Designing a nanobody against FlgB

How can a binder grip a surface where greasy side chains lie among charged ones? The site on FlgB, a flagellar basal body rod protein from Deltaproteobacteria, is mostly helical and mixes valines, leucines and a phenylalanine with glutamates and arginines. Covering the nonpolar groups risks burying charges without partners.

Target sequence: MKTDFTVSVLAKAMNLRLQKHSAIASNLANADTPGFRPRSVSFEESLQQAVERRDTRQLGGLQARIEITDDGVPRLDGNSVSVDKQMAEMTENSTVYSATAEFLRRKLGMIKRVIE

Starting nanobody: EVQLVESGGGLVQPGGSLRLSCAASGFTFSRYLMAWFRQAPGKEREGVSGIFSLSGRTYYADSVKGRFTISSDNAKNTVYLQMNSLRPEDTAVYYCARGPVSLSLFSRPELYDYWGKGTLVTVSS

The two are predicted to dock like this:
Amino acid sequence: MKTDFTVSVLAKAMNLRLQKHSAIASNLANADTPGFRPRSVSFEESLQQAVERRDTRQLGGLQARIEITDDGVPRLDGNSVSVDKQMAEMTENSTVYSATAEFLRRKLGMIKRVIE
Amino acid sequence: EVQLVESGGGLVQPGGSLRLSCAASGFTFSRYLMAWFRQAPGKEREGVSGIFSLSGRTYYADSVKGRFTISSDNAKNTVYLQMNSLRPEDTAVYYCARGPVSLSLFSRPELYDYWGKGTLVTVSS
């Protein structure tokens, strides 16, 4: 089966969103851990670049960048996780993941009909 | 059935303003990236602006930053594009689109699964 470039983009975007979800879940699990600083997953610029170049190899090898990023002023125990911010990011990330999955399913269904 | 219906296009003089509307039905539009594209005769369709209503995040093409404002009304399932300081080069058919991917890719038309029929904006003396 020939893989459409758009299918590859959608699949990669979902994979990156799973990585982001894992980081958000870890941040939330550590909301009370002294000294903990939240991790963020960064991929948007790299994904945009691969898509602009239509570079299947760059897209396939794309990895998210994990950075330590404070949500705000650290608490007395040094923890800088904002539960509200992490929950909001989790909701947004899950929503985009689900919408992307729906489009991918529809796209794959269209490709299957053409091949059959 | 997913439908996107644009309105608000018309003829306007340079320096004028128009407000475009995109009425969405058949889905909860706040869960999707909604974007405006435009296509001038003989040119490729280009991304203008995008909004992800759930977070309120917005994006603008460099050519329209400071002049255009995208917004949404979740209760009406409607996206708006306020276009100020219009120039002749803004003349195009404007399309509303629904996309499932992030704002960093908002300008990629192949990543949008539903499109409206468009509304014509003409900026001319």

Every structure and effect here is computed, and none is measured. Numbering runs sequentially along each chain, without an antibody scheme. Each variant is compared with the template, the best design so far, and substitutions are always in the binder.

Q: Arg31 packs on target Thr95, while Asp113 lies against target Phe103 and pairs with Arg106. What does changing Arg31 to Phe and Asp113 to Glu do to predicted affinity?

A: It lowers it. Both new residues keep those contacts, but binder Tyr32 loses its hydrogen bond to target Glu102, and binder Leu54 moves from target Thr95 to Glu92. The cost may lie with these neighbours.

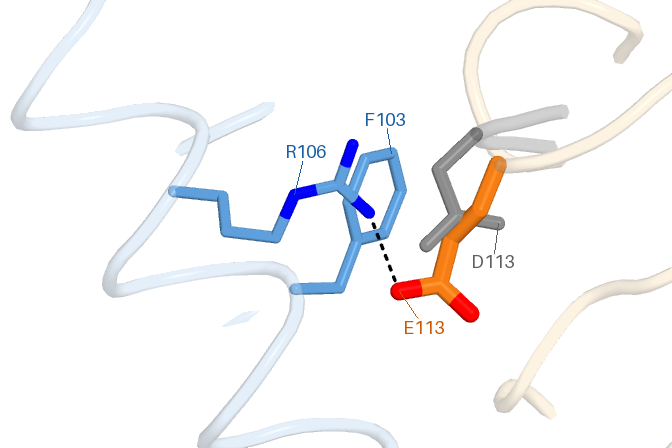
Asp113 to Glu beside target Phe103 and Arg106, with the old side chain gray, the new one orange and target residues blue. These views use one predicted model apiece and draw its polar contacts as dashes; the discussion ignores those that don't recur across predictions.

Q: Phe52 covers target Glu92, Thr95 and Val96, and Ser104 hydrogen-bonds to target Glu44. Is Phe52 to Leu with Ser104 to Pro predicted to be beneficial, detrimental or neutral?

A: Strongly detrimental. No reliable binding arrangement emerges. Leucine offers less surface than the ring, and proline removes a hydroxyl and constrains the backbone, so either could be responsible.

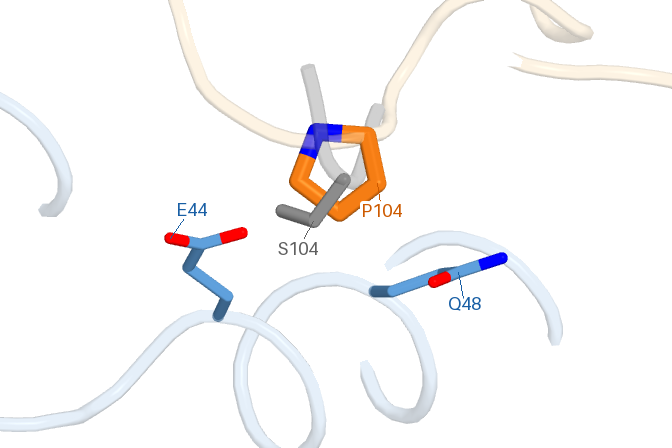
Ser104 to Pro, with target Glu44 and Gln48.

Q: Arg31 rests on target Thr95, and Asp113 meets target Phe103 and Arg106. How does modelled binding shift with Arg31 to Thr and Asp113 to Gln?

A: It shifts downward. The packing of both positions survives, but neutral glutamine forms no salt bridge, and binder Leu54 leaves target Thr95. The lost charge may contribute.

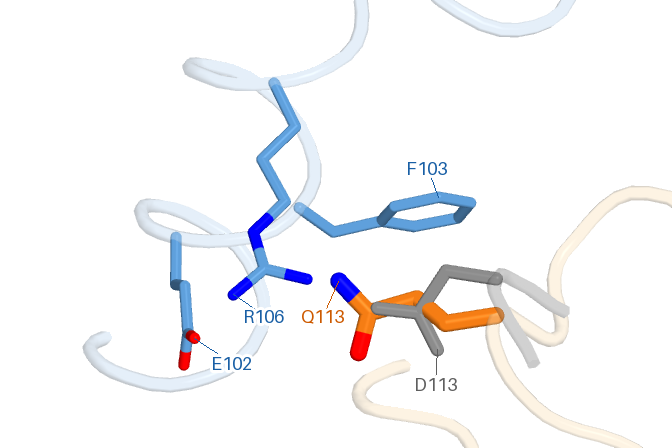
Asp113 to Gln, with target Glu102, Phe103 and Arg106.

Q: Arg98 sits near the like charge of target Arg106, and Leu105 packs on target Leu47, Gln48 and Val51. Does Arg98 to His with Leu105 to Tyr weaken predicted binding?

A: Yes, greatly, and the binder can no longer be placed with confidence. Tyrosine may be too bulky here, or histidine may support the CDR3 loop poorly.

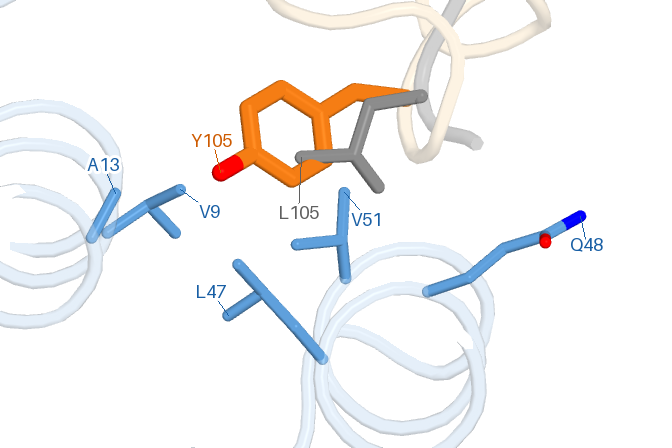
Leu105 to Tyr, with target Leu47, Gln48 and Val51.

Q: Ser102 hydrogen-bonds to target Glu44, and Arg108 packs on target Val51 near the positive Arg54. What do Ser102 to Ile and Arg108 to Ile do to computed affinity?

A: They raise it, and this variant becomes the template. Ile102 reaches target Ala13, while Ile108 keeps Val51 without the charge repulsion. Binder Val101 gains target Val96, and binder Pro100 trades target Ala99 and Thr100 for Leu10. The new nonpolar contacts plausibly outweigh the lost hydrogen bonds.

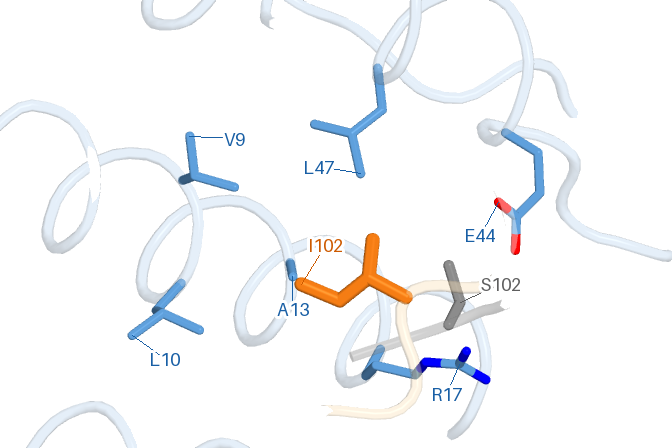
Ser102 to Ile, with target Ala13, Glu44 and Leu47.

Q: Val101 packs on target Val96, and Tyr114 lies against target Arg106 and hydrogen-bonds to it. Which predicted label fits Val101 to Lys with Tyr114 to Arg: beneficial, detrimental or neutral?

A: Detrimental. The binder sits differently, Lys101 only grazes Val96, and Arg114 finds no lasting partner. Positive charges probably suit neither a valine surface nor the neighbourhood of another arginine.

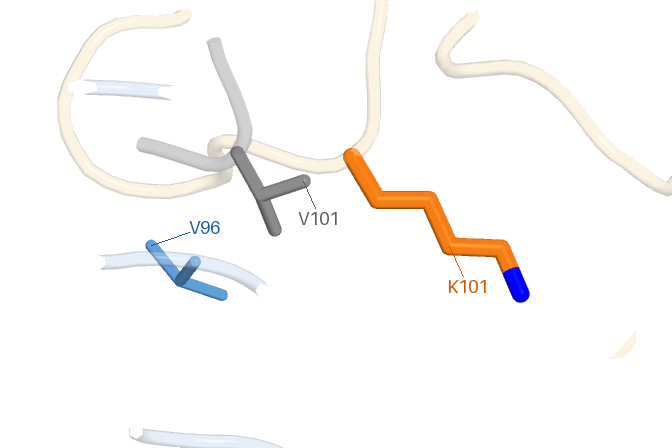
Val101 to Lys, with target Val96.

Q: Binder Leu103 hardly reaches target Glu44, and Asp113 still contacts target Phe103 and Arg106. Can you tell how predicted binding shifts with Leu103 to Gly and Asp113 to Glu?

A: It shifts upward, and both enter the template. Gly103 makes only faint contact, and Glu113 packs on Phe103 without the salt bridge in this model. Binder Pro100 returns to target Ala99 and Thr100. Since Glu113 also appears in a losing variant, glycine may be helping the loop settle, though nothing isolates its effect.

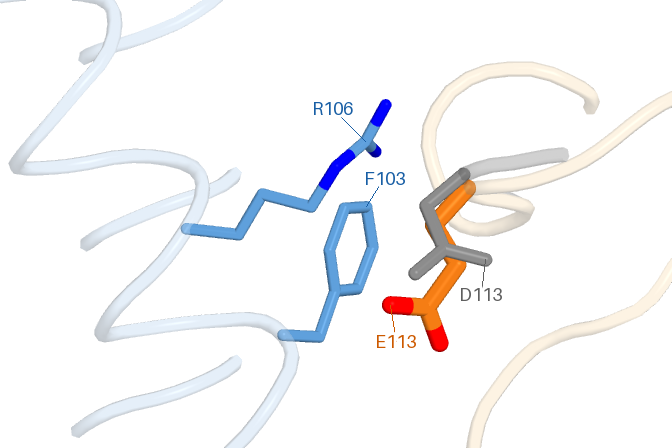
Asp113 to Glu, with target Phe103 and Arg106.

Q: Binder Leu54 packs on target Glu92 and Thr95, and Arg98 now forms a salt bridge with target Glu102. Are Leu54 to Ile and Arg98 to Leu expected to weaken binding?

A: Yes. Ile54 keeps only Thr95, Leu98 exchanges the salt bridge for packing on target Phe103, and binder Pro100 slips off target Ala99 and Thr100. The added nonpolar contact apparently fails to repay these losses.

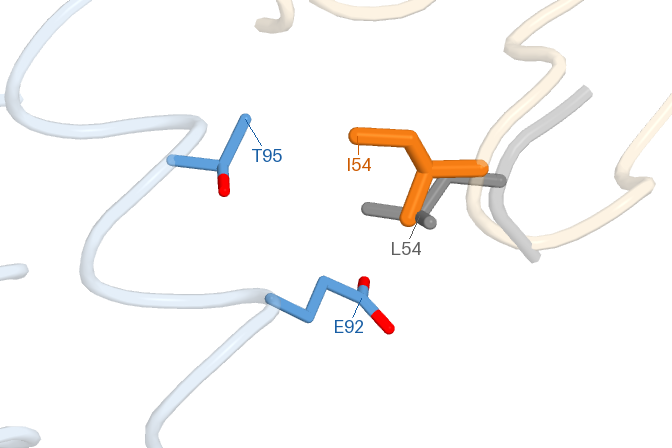
Leu54 to Ile, with target Glu92 and Thr95.

Q: Leu54 spans target Glu92 and Thr95, while Ser104 now only brushes target Glu44 and Gln48. What happens to predicted affinity with Leu54 to Asn and Ser104 to Thr?

A: It falls. Thr104 packs on Glu44 and hydrogen-bonds to Gln48, but Asn54 scarcely reaches Glu92. Losing the leucine's packing is the likelier cause.

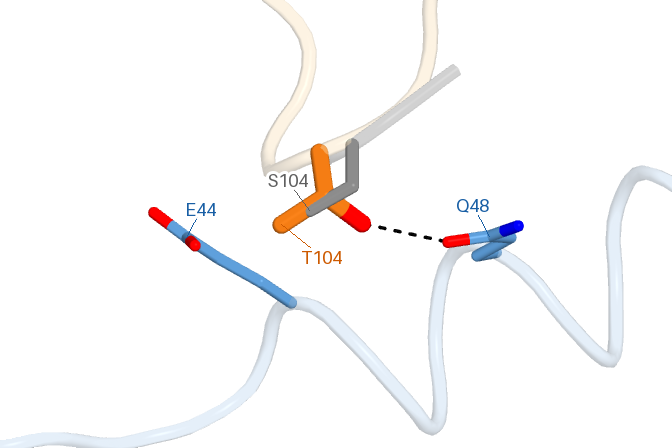
Ser104 to Thr, with target Glu44 and Gln48.

Q: Arg98 pairs with target Glu102, and binder Ile102 now rests on target Leu47. Is the modelled effect of Arg98 to Pro with Ile102 to Leu beneficial, detrimental or neutral?

A: Detrimental. Both new residues touch the target only lightly. Binder Arg31 takes over the salt bridge, but binder Pro100 again leaves target Ala99 and Thr100, suggesting a poorer fit of the loop.

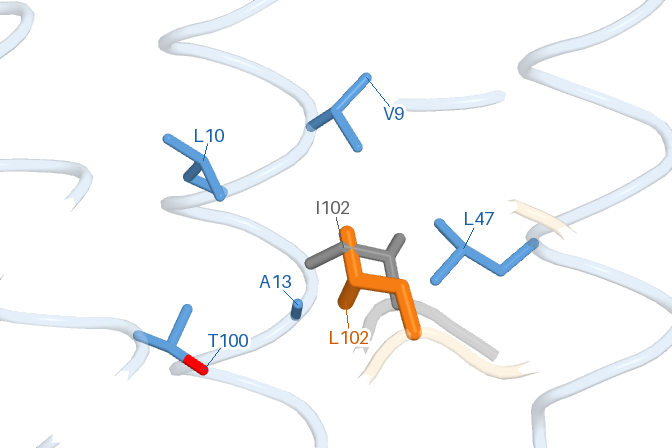
Ile102 to Leu, with target Val9, Leu10, Ala13 and Leu47.

Q: Binder Pro100 packs on target Ala99, Thr100 and Phe103, and Val101 on target Val96. Which way does computed binding move, if at all, with Pro100 to Ser and Val101 to Ile?

A: Sharply downward. Both contacts fade, the binder shifts, and its Arg31 and Tyr32 lose their hold. Proline's ring probably supplies both packing and loop shape, although the larger isoleucine may share the blame.

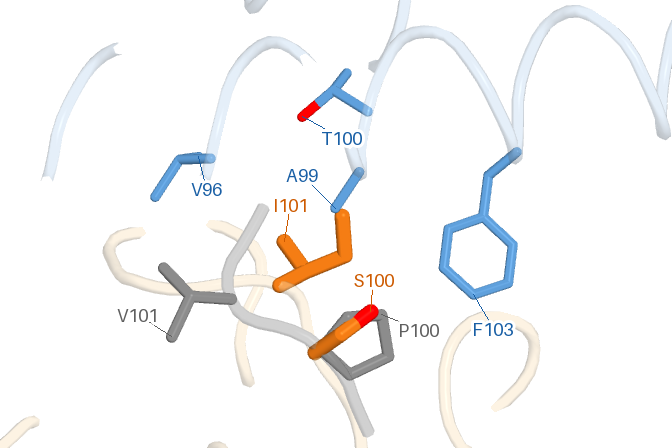
Pro100 to Ser and Val101 to Ile, with the old binder laid onto the new pose beside target Val96, Ala99, Thr100 and Phe103.

Q: Arg31 lies on target Thr95, and Ile108 on target Val51. Do Arg31 to Lys and Ile108 to Arg weaken predicted binding?

A: No, it looks about the same, and the template stays. Lys31 keeps Thr95. Arg108 packs on target Glu52 and hydrogen-bonds to its backbone, perhaps offsetting renewed repulsion from target Arg54.

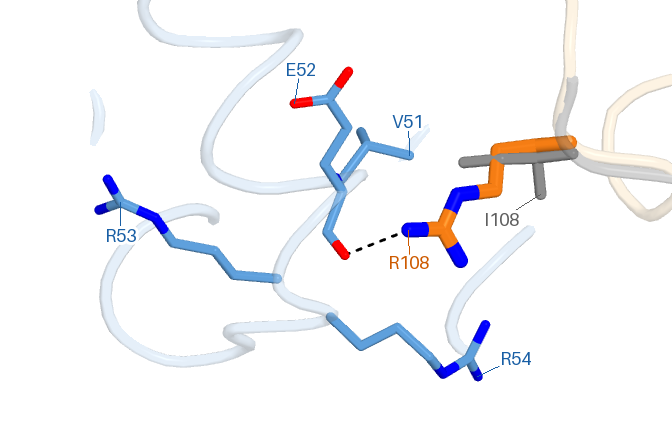
Ile108 to Arg, with target Val51, Glu52 and Arg54.

Q: Leu105 packs on target Gln48, Val51 and Glu52, while Leu111 only skims target Thr6, Val9, Val51 and Phe103. What do Leu105 to Asn and Leu111 to Phe do to expected affinity?

A: They raise it, giving a new template. Phe111 packs on Thr6, Val9 and Val51, apparently filling space that leucine leaves open. Asn105 rests on Gln48 and hydrogen-bonds to it through its own backbone, while binder Ser104 gains hydrogen bonds to target Glu44 and Glu45. Either substitution could drive the gain.

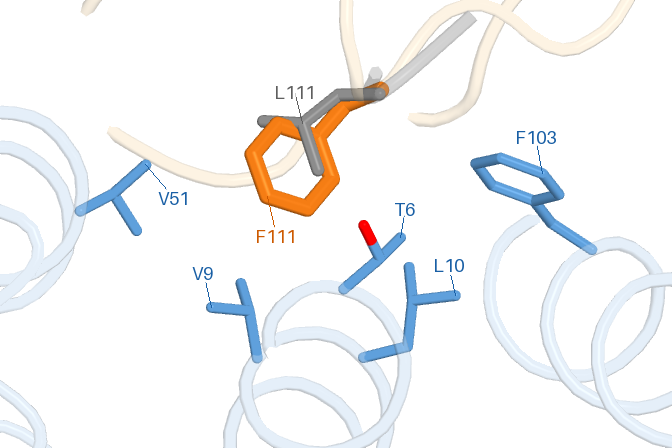
Leu111 to Phe, with target Thr6, Val9 and Val51.

Q: Ile102 packs on target Leu47, and Ser104 hydrogen-bonds to target Glu44, Glu45 and Gln48. How would you label the predicted effect of Ile102 to Phe with Ser104 to Gly?

A: Strongly detrimental. Phe102 keeps Leu47 and adds target Val9, but Gly104 loses the serine's hydrogen bonds, and binder Asn105 loses its bond to Gln48. Extra packing seems a poor exchange for this polar network.

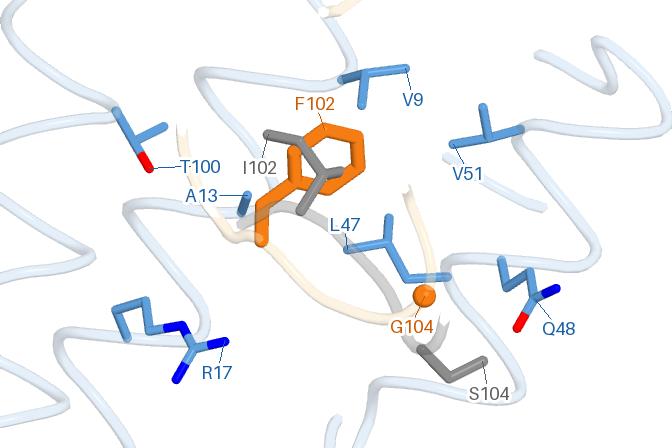
Ile102 to Phe and Ser104 to Gly, with target Val9, Leu47 and Gln48.

Q: Ser104 holds target Glu44, Glu45 and Gln48, and Ile108 covers target Val51. How does predicted binding shift with Ser104 to Val and Ile108 to Val?

A: It shifts downward. Val104 packs on Val51 in place of the polar contacts, and Val108 has no consistent partner. The missing hydroxyl and the shorter reach may both matter.

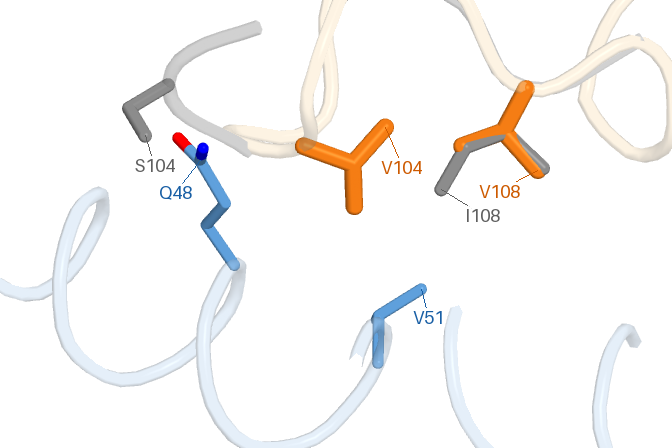
Ser104 to Val and Ile108 to Val, with the old binder laid onto the new pose beside target Gln48 and Val51.

The best design carries Ser102 to Ile, Leu103 to Gly, Leu105 to Asn, Arg108 to Ile, Leu111 to Phe and Asp113 to Glu, all in CDR3. It is predicted to bind far better than the starting nanobody, with a confidently modelled interface.

Final sequence: EVQLVESGGGLVQPGGSLRLSCAASGFTFSRYLMAWFRQAPGKEREGVSGIFSLSGRTYYADSVKGRFTISSDNAKNTVYLQMNSLRPEDTAVYYCARGPVIGSNFSIPEFYEYWGKGTLVTVSS

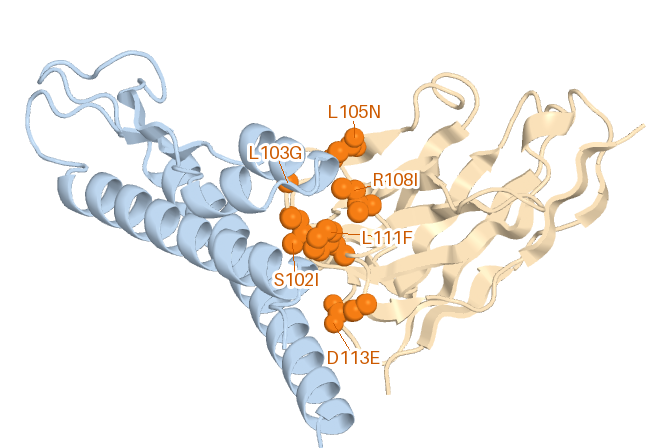
The final complex, with the target pale blue, the binder pale orange and side chains that differ from the start as orange spheres.

What does this target want? With substitutions tested only in pairs, each preference is an inference. The predictions favor well-fitted nonpolar side chains: binder Phe52 and Leu54 around target Glu92, Pro100 on target Ala99, Thr100 and Phe103, Val101 on target Val96, Ile102 on target Leu47, and Phe111 across target Thr6, Val9 and Val51. Binder position 108 appears to accept isoleucine or arginine.

They also favor polar partners: binder Ser104 and Asn105 along target Glu44, Glu45 and Gln48, Arg98 and Tyr32 at target Glu102, and Tyr114 and an acid at 113 by target Arg106, where the final model has the salt bridge again. They argue against positive charges at binder positions 101 and 114, a bulky ring at 105, and replacing Leu54, Arg98, Pro100 or Ser104.